Interviewer: The starting design is a 66-residue minibinder: NKYRRALVRLARFMIRFAPLSDDDRRRLSEAAARTARADEDGELSDAETMRRLREIMREMRRKMAQ

Its target is a CENP-V/GFA domain-containing protein from Pseudomonadota: MEKKIEGSCLCGNVKISSDGEPQMTAVCHCKSCQKQTGTAFSIVVGVAEHSLQVEGVEFLGEFAGQGDSGSKVSRKFCKNCGSPVFSVLEAFPGAAFIKAGTLEDTSWLAPNMHMWCDASQPWISFPEDIPCFAKNPVSE

Predicted complex (target, then binder):
């Protein structure tokens, strides 16, 4: 099945697409991701930043801060509906991380790793064949 | 194992899109591929594979600042 990167925020004002092949799919359990999403974790799809096309940029807000590793993170969201849409991380220069929940078709979505598992909610079970890093993979 | 494979994928992802010269991108990509092959062939312990991958990532970050 062909992987399609097309999606939007909840209200539809911000739309995203990418013609690049998804290079990495990960689940981040860190507390910052829990707060940003209002859920137990964030699911991200990594693409080349230059391949990401955004419509409705006038509705695109930014929260710049630090991730749980201390590196700078730019978190993009829709100013109208609050949906997080994608992030750009200093630790991963040249990449953009799309919030998988914005995507229209996620039938191909199969995360390759879990990160910050030390902060995971205690009721979550992890697949045996997928690595669970205690924190981010570069600091372990 | 699955941890080493995930780190190889992550390293190759980061090298592919980081702001590097073409020479640096090629050299770092080749180093990651050599490490992956040696690991698959059973030539490296888990710890040595991880050490090499971390060193590659550190070198990448150093080169991005140039």
């Amino acid at each position: 099945m062909e992987k399609k990167i097309e999606g939007s925020c909840l209200c539809g004002n911000v739309k995203i697409s990418s013609d690049g092949e998804p290079q990495m799919t990960a689940v981040c359990h860190c507390k910052s991701c829990q707060k940003q999403t209002g859920t137990a974790f964030s699911i991200v799809v990594g693409v080349a930043e230059h391949s990401l096309q955004v419509e409705g940029v006038e509705f695109l807000g930014e929260f710049a801060g630090q991730g749980d590793s201390g590196s700078k993170v730019s978190r993009k969201f829709c100013k109208n509906c609050g949906s997080p849409v994608f992030s750009v991380l200093e630790a991963f220069p040249g990449a953009a991380f799309i919030k998988a929940g914005t995507l229209e078709d996620t039938s191909w979505l199969a995360p390759n790793m879990h990160m910050w598992c030390d902060a995971s909610q205690p009721w979550i079970s992890f697949p045996e064949d997928i690595p669970c890093f205690a924190k981010n993979p570069v600091s372990e | 194992n699955k941890y080493r494979r995930a780190l190889v994928r992550l390293a190759r992802f980061m090298i592919r899109f980081a702001p590097l010269s073409d020479d640096d991108r090629r050299r770092l990509s080749e180093a990651a591929a050599r490490t992956a092959r040696a690991d698959e062939d059973g030539e490296l312990s888990d710890a040595e594979t991880m050490r090499r991958l971390r060193e590659i990532m550190r070198e990448m970050r150093r080169k991005m600042a140039q």

How does the binder sit?

Designer: Mainly on helix 1. Its Lys2, Tyr3, Ala6 and Leu7 follow the target loop spanning Glu128 to Pro137, while Leu10, Phe13, Met14 and Phe17 cover a patch including target Met24, Ala48, Phe92 and Phe97. Helix 3 reaches target Ala91 and Pro93. Nothing here is measured: the structures and all effects on binding are computed predictions.

Interviewer: What's the verdict on R16K with M64A?

Designer: Binder Arg16, in helix 1, hydrogen-bonds to target Gln23, and Met64, in helix 3, touches target Pro93. The prediction is favorable: stronger binding, so this variant becomes the reference, the design to build on and compare against. Lys16 only grazes Gln23, while Ala64 keeps Pro93. Binder Arg54 and Met57 now engage the target's 137–140 stretch, though Leu7 loses target Phe133. Less bulk at 64 may let helix 3 settle, but neither substitution is isolated.

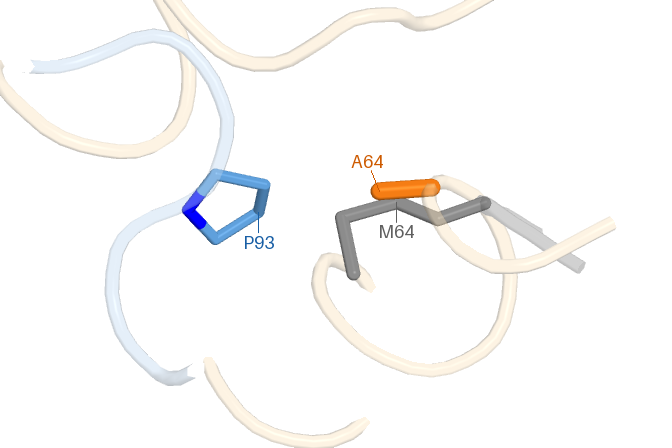
M64A beside target Pro93, with the old side chain gray, the new one orange and the target blue. Throughout, dashed lines are the polar contacts of just the one model drawn; the discussion ignores those that don't recur across predictions.

Interviewer: Suppose R54G is introduced. What happens to binding?

Designer: Arg54, in helix 3, hydrogen-bonds to the target backbone at Pro137 and Glu140 and touches Val138. Predicted binding decreases. Gly54 makes no lasting contact; it probably costs both the reach to that loop and some helix stability.

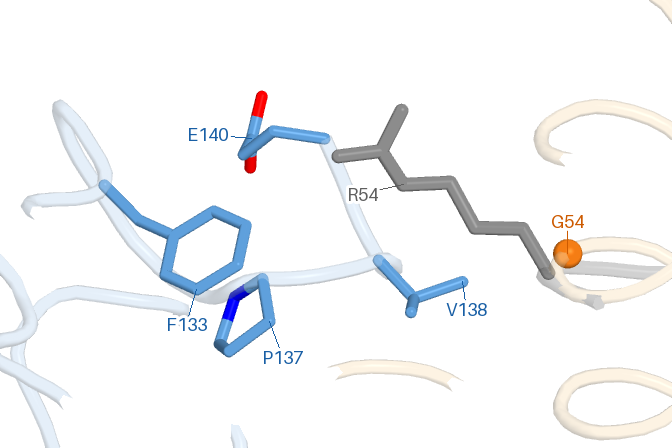
R54G with target Phe133, Pro137, Val138 and Glu140.

Interviewer: Does F17V raise binding?

Designer: Phe17, in helix 1, lies against target Gln23, Val47 and Ala48. Replacing it does raise predicted binding, by a large margin, and this variant becomes the reference. Val17 meets target Ala48, Gly94 and Ala95, and binder Phe13 gains Val47. A compact hydrophobic side chain seems to fit these small residues better than a ring.

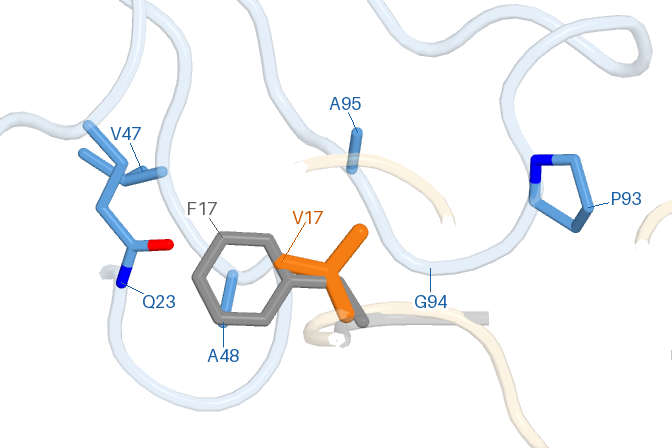
F17V among target Gln23, Val47, Ala48, Gly94 and Ala95.

Interviewer: What does D41S do to the strength of the complex?

Designer: Asp41, in helix 2, has no persistent target contact. Nothing notable is predicted, so the reference stands. Ser41 has none either, which probably explains the indifference.

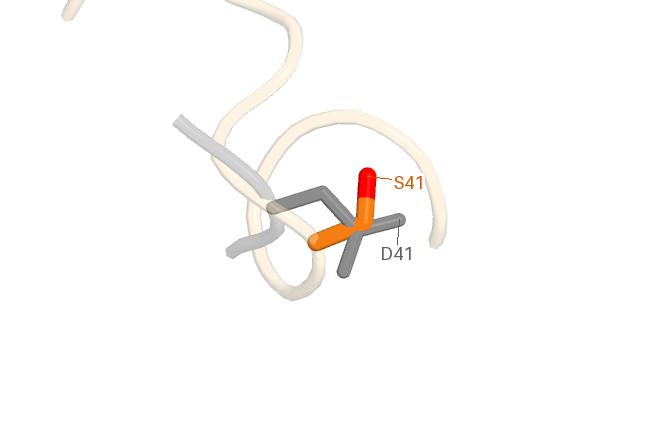
D41S, with no target residue close enough to draw.

Interviewer: What's the verdict on R61A?

Designer: Arg61, in helix 3, rests against target Ala91. The prediction is indifferent: no real change. Ala61 gives up that contact, suggesting it contributes little.

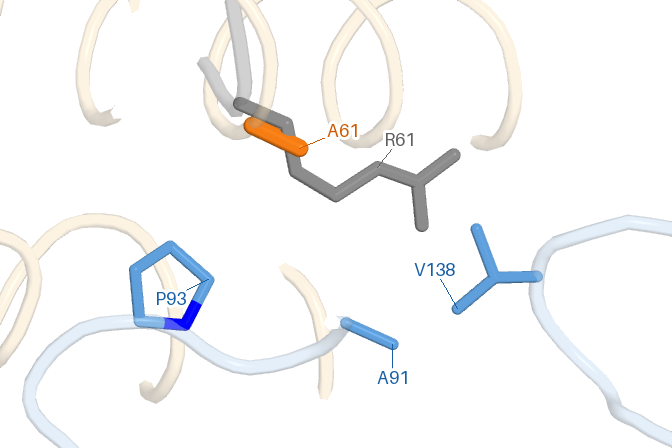
R61A with target Ala91, Pro93 and Val138.

Interviewer: If K2I goes in, what happens?

Designer: Lys2, in helix 1, hydrogen-bonds to the backbone of target Glu128 and lies along Asp129, Ile130 and Pro131. Predicted binding stays put. Ile2 keeps everything except the hydrogen bond, so that bond and the positive charge appear dispensable, despite the acidic neighbors.

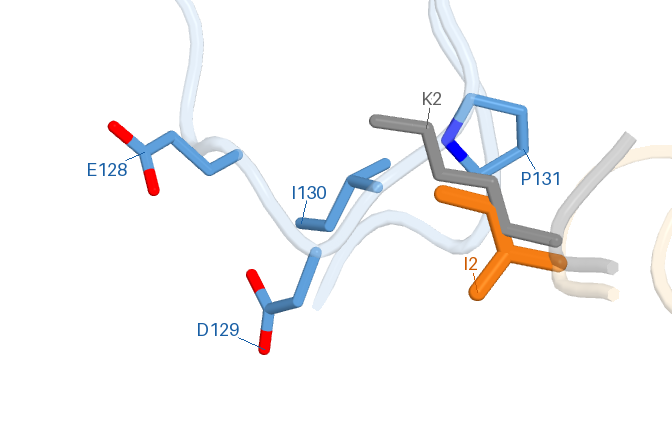
K2I beside target Glu128, Asp129, Ile130 and Pro131.

Interviewer: Say whether K2F raises binding.

Designer: This replaces the same lysine along target residues 128–131. It doesn't; modelled binding is flat, and Lys2 stays. Phe2 touches target Asp129 and Pro131, and binder Leu10 picks up target Met113. The position seems to tolerate quite different side chains.

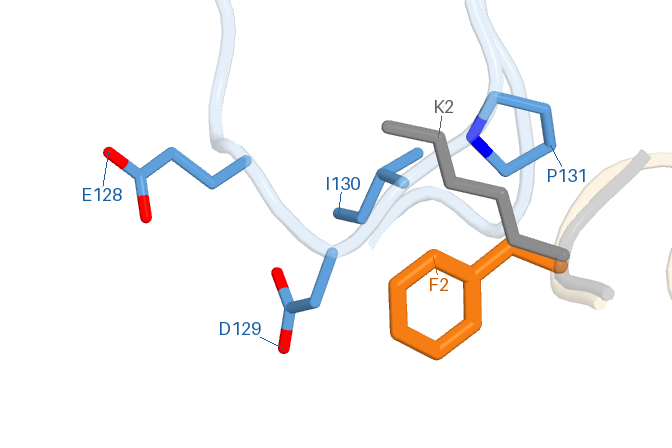
K2F beside target Glu128, Asp129, Ile130 and Pro131.

Interviewer: What does D39G do to the complex?

Designer: Asp39, in helix 2, makes no sustained contact with the target. The substitution is predicted to strengthen the complex and joins the reference. Gly39 stays off the target too, so contacts don't explain the gain. An effect on the binder's own shape or charge is possible.

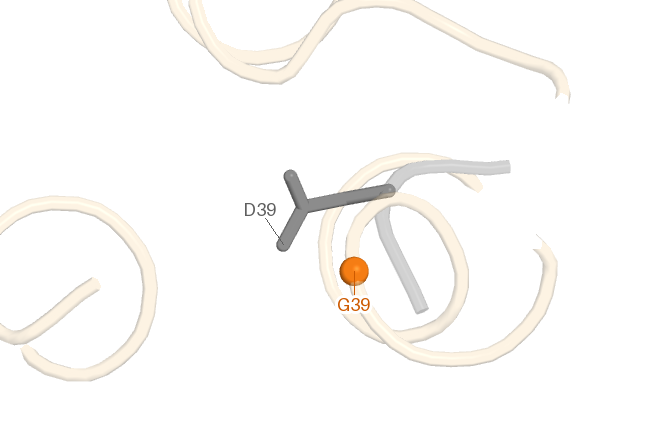
D39G, with the old binder laid onto the new pose and no target residue near enough to draw.

Interviewer: And the verdict on A33E?

Designer: Ala33, also in helix 2, is outside the interface. Indifferent: no real change is expected. Glu33 likewise finds no partner, probably lying too far away. Binder Met60 gains target Pro93 without evident benefit.

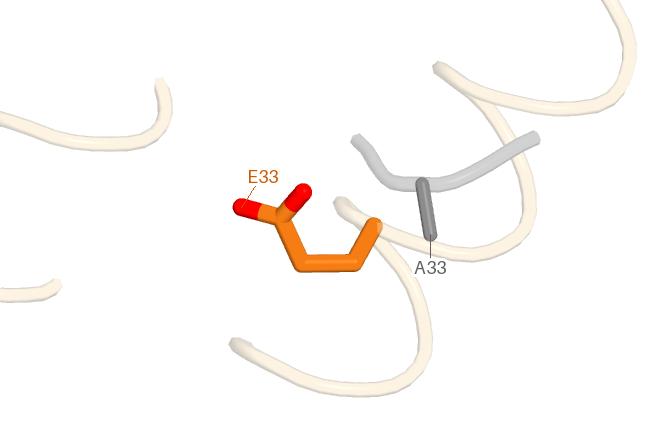
A33E, with no target residue within drawing distance.

Interviewer: Suppose A6F and R58L come together. What happens?

Designer: Ala6, in helix 1, touches target Met113 and Phe133. Arg58, in helix 3, leans on target Val138, hydrogen-bonds to its backbone and forms a salt bridge with Glu140. Computed binding stays put, and neither is kept. Phe6 adds target Met24, Asn112, Pro131 and Pro137, while binder Arg9 loses Asn112. Leu58 retains only the nonpolar contact with Val138. A gain may offset a loss, or both substitutions may be neutral.

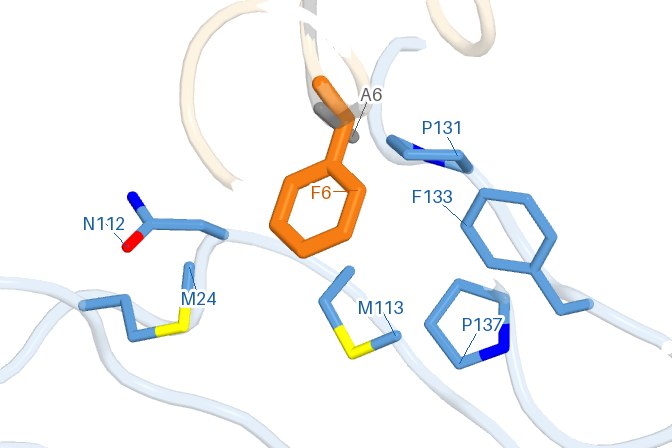
A6F among target Met24, Asn112, Met113, Pro131, Phe133 and Pro137.

Interviewer: Does M57W with A64N raise binding?

Designer: Both sit in helix 3, Met57 against target Val138 and Ala64 against target Ala91 and Pro93. It doesn't; predicted binding falls sharply. Trp57 keeps Val138 and hydrogen-bonds to the Ala91 backbone, while Asn64 holds only Pro93. The bulky ring may crowd the interface, or the polar amide may suit its nonpolar surroundings poorly. The two can't be separated here.

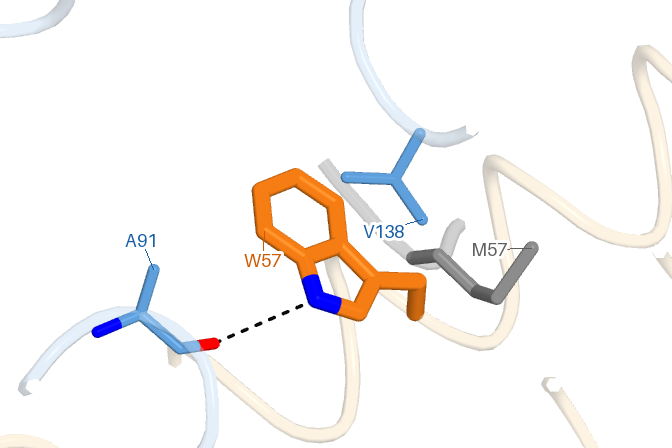
M57W with target Ala91 and Val138.

Interviewer: What do R9K and L10P do to the complex?

Designer: In helix 1, Arg9 touches target Met24 and Asn112, and Leu10 touches target Phe92 and Pro137. The pair is predicted to weaken it greatly. The variant can't be placed reliably, so its contacts are unknown. Proline, lacking the backbone hydrogen a helix needs, is the likelier cause, though R9K may contribute.

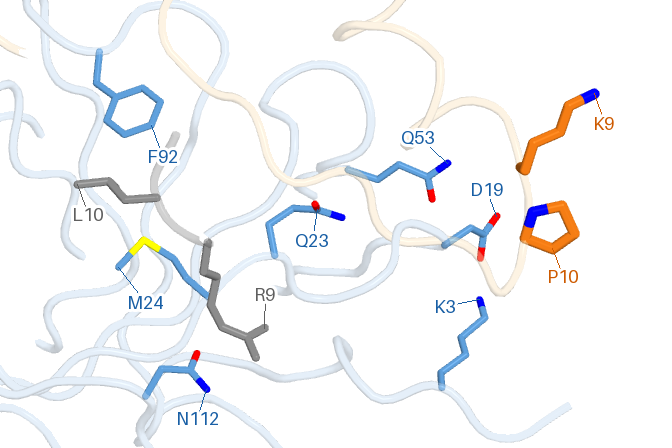
L10P and R9K laid onto the earlier design's pose, with target residues including Gln23, Met24, Phe92 and Asn112.

Interviewer: What's the verdict on A64V?

Designer: Binder Ala64 sits against target Ala91 and Pro93. No real change is predicted. Val64 keeps only Pro93, which binder Met60 now touches too. There seems to be room for a slightly larger nonpolar group.

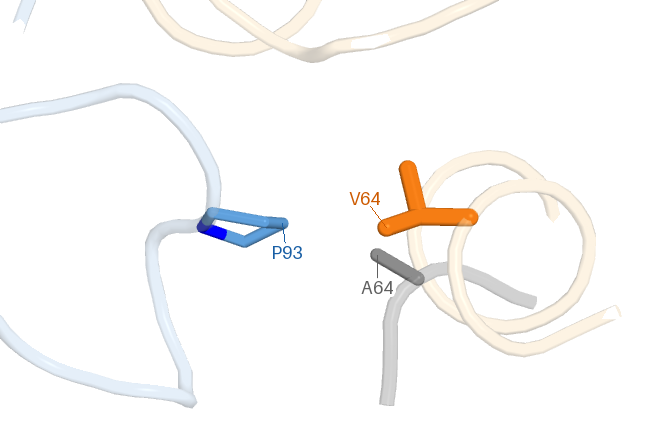
A64V beside target Pro93, with the old binder laid onto the new pose.

Interviewer: And if A64R is introduced?

Designer: Starting again from alanine against target Ala91 and Pro93, predicted binding decreases. Arg64 touches Pro93, as do binder Met60 and Arg61, but Ala91 is lost to it. Since valine loses that harmlessly, arginine's length or charge is the more probable problem.

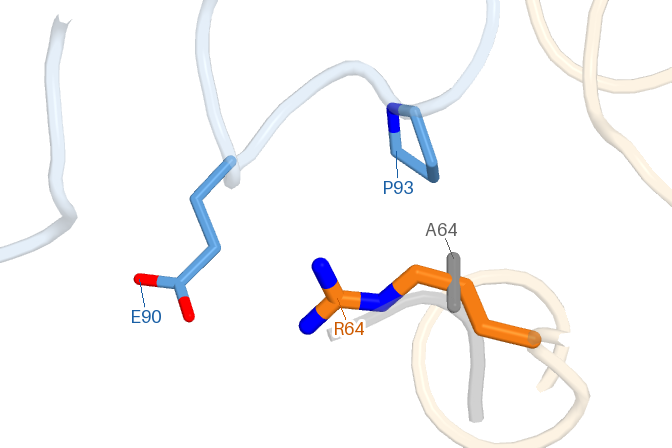
A64R beside target Pro93, with the old binder laid onto the new pose.

Interviewer: Say whether R61M raises binding.

Designer: In this reference, binder Arg61 touches target Ala91 and Val138. It doesn't; computed binding is flat. Met61 keeps Ala91, and binder Leu7 loses target Phe133. As with alanine, the inference is that this position needs no charge.

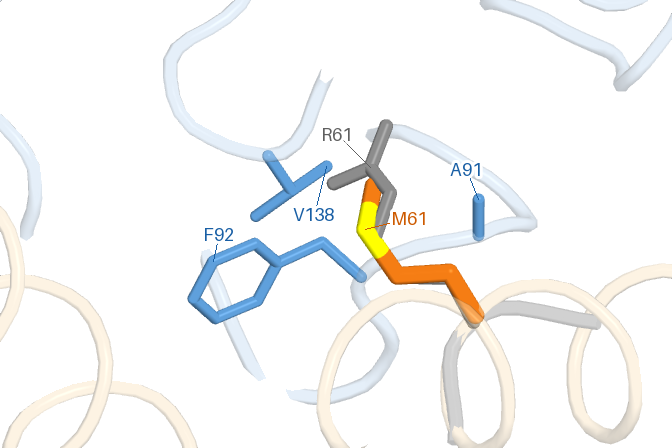
R61M with target Ala91, Phe92 and Val138.

Interviewer: What does R58P do to the strength of the complex?

Designer: Binder Arg58 holds target Val138 and pairs with Glu140. Proline is predicted to weaken the complex. Pro58 has no stable target contact; binder Arg61 gains target Pro93, and Leu7 loses target Phe133. The leucine variant tolerates losing the salt bridge, albeit alongside A6F, so a distorted helix 3 or the complete loss of Val138 contact may matter more.

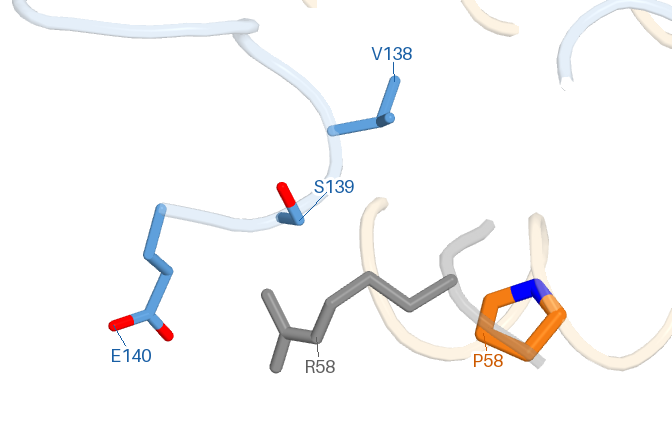
R58P with target Val138, Ser139 and Glu140.

Interviewer: What's the verdict on V17A with R54K?

Designer: Binder Val17 nestles among target Ala48, Phe92, Gly94 and Ala95. Binder Arg54 now hydrogen-bonds to the target backbone at Pro137 and Ser139 and touches Val138. Unfavorable: weaker binding is predicted. Ala17 keeps only Ala48 and Ala95, while Lys54 shifts to target Glu140, bonding to its backbone. Alanine may underfill the site, and lysine may bridge the loop less well than arginine; either could be responsible.

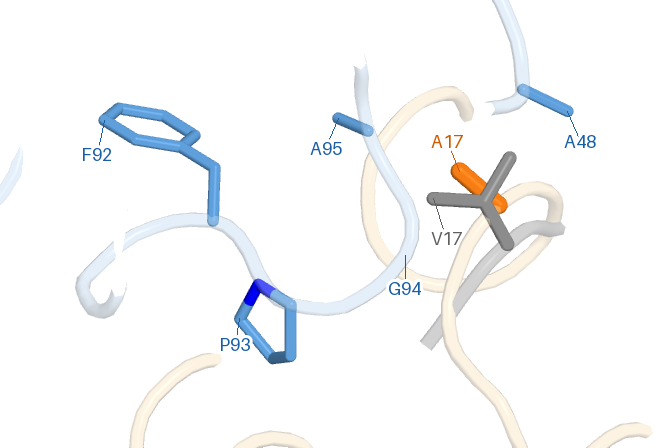
V17A among target Ala48, Phe92, Pro93, Gly94 and Ala95.

Interviewer: Which design ranks best overall?

Designer: The variant carrying R16K, F17V, D39G and M64A, which has a confidently modelled interface and is predicted to bind far better than the start: NKYRRALVRLARFMIKVAPLSDDDRRRLSEAAARTARAGEDGELSDAETMRRLREIMREMRRKAAQ

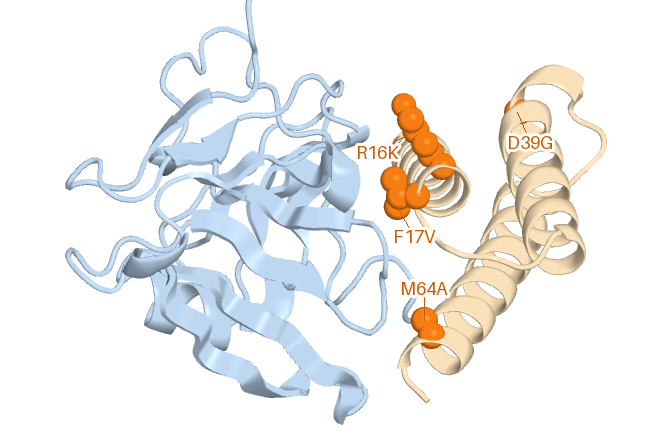
The whole final complex, with the target pale blue, the binder pale orange and side chains that differ from the start as orange spheres.

Interviewer: So what does this target want from a binder?

Designer: The predictions favor a hydrophobic face on helix 1, with Tyr3, Leu7, Leu10, Phe13 and Met14 covering the target around Phe92, Phe97, Phe133 and Pro137, although none of those binder positions is varied alone. The clearest preference is for compact valine over phenylalanine at binder position 17.

On helix 3, they favor arginine at 54 to reach the backbone of the target's 137–140 loop, and a small nonpolar residue at 64 beside target Pro93. Met57 and Arg58 both cover target Val138 and are reasonable to keep. Binder positions 2 and 61 are permissive, and glycine at 39 helps without touching the target. The predictions argue against glycine at 54, proline at 58 and arginine at 64 and, less certainly because they come paired, against proline at 10, tryptophan at 57, asparagine at 64, alanine at 17 and lysine at 54.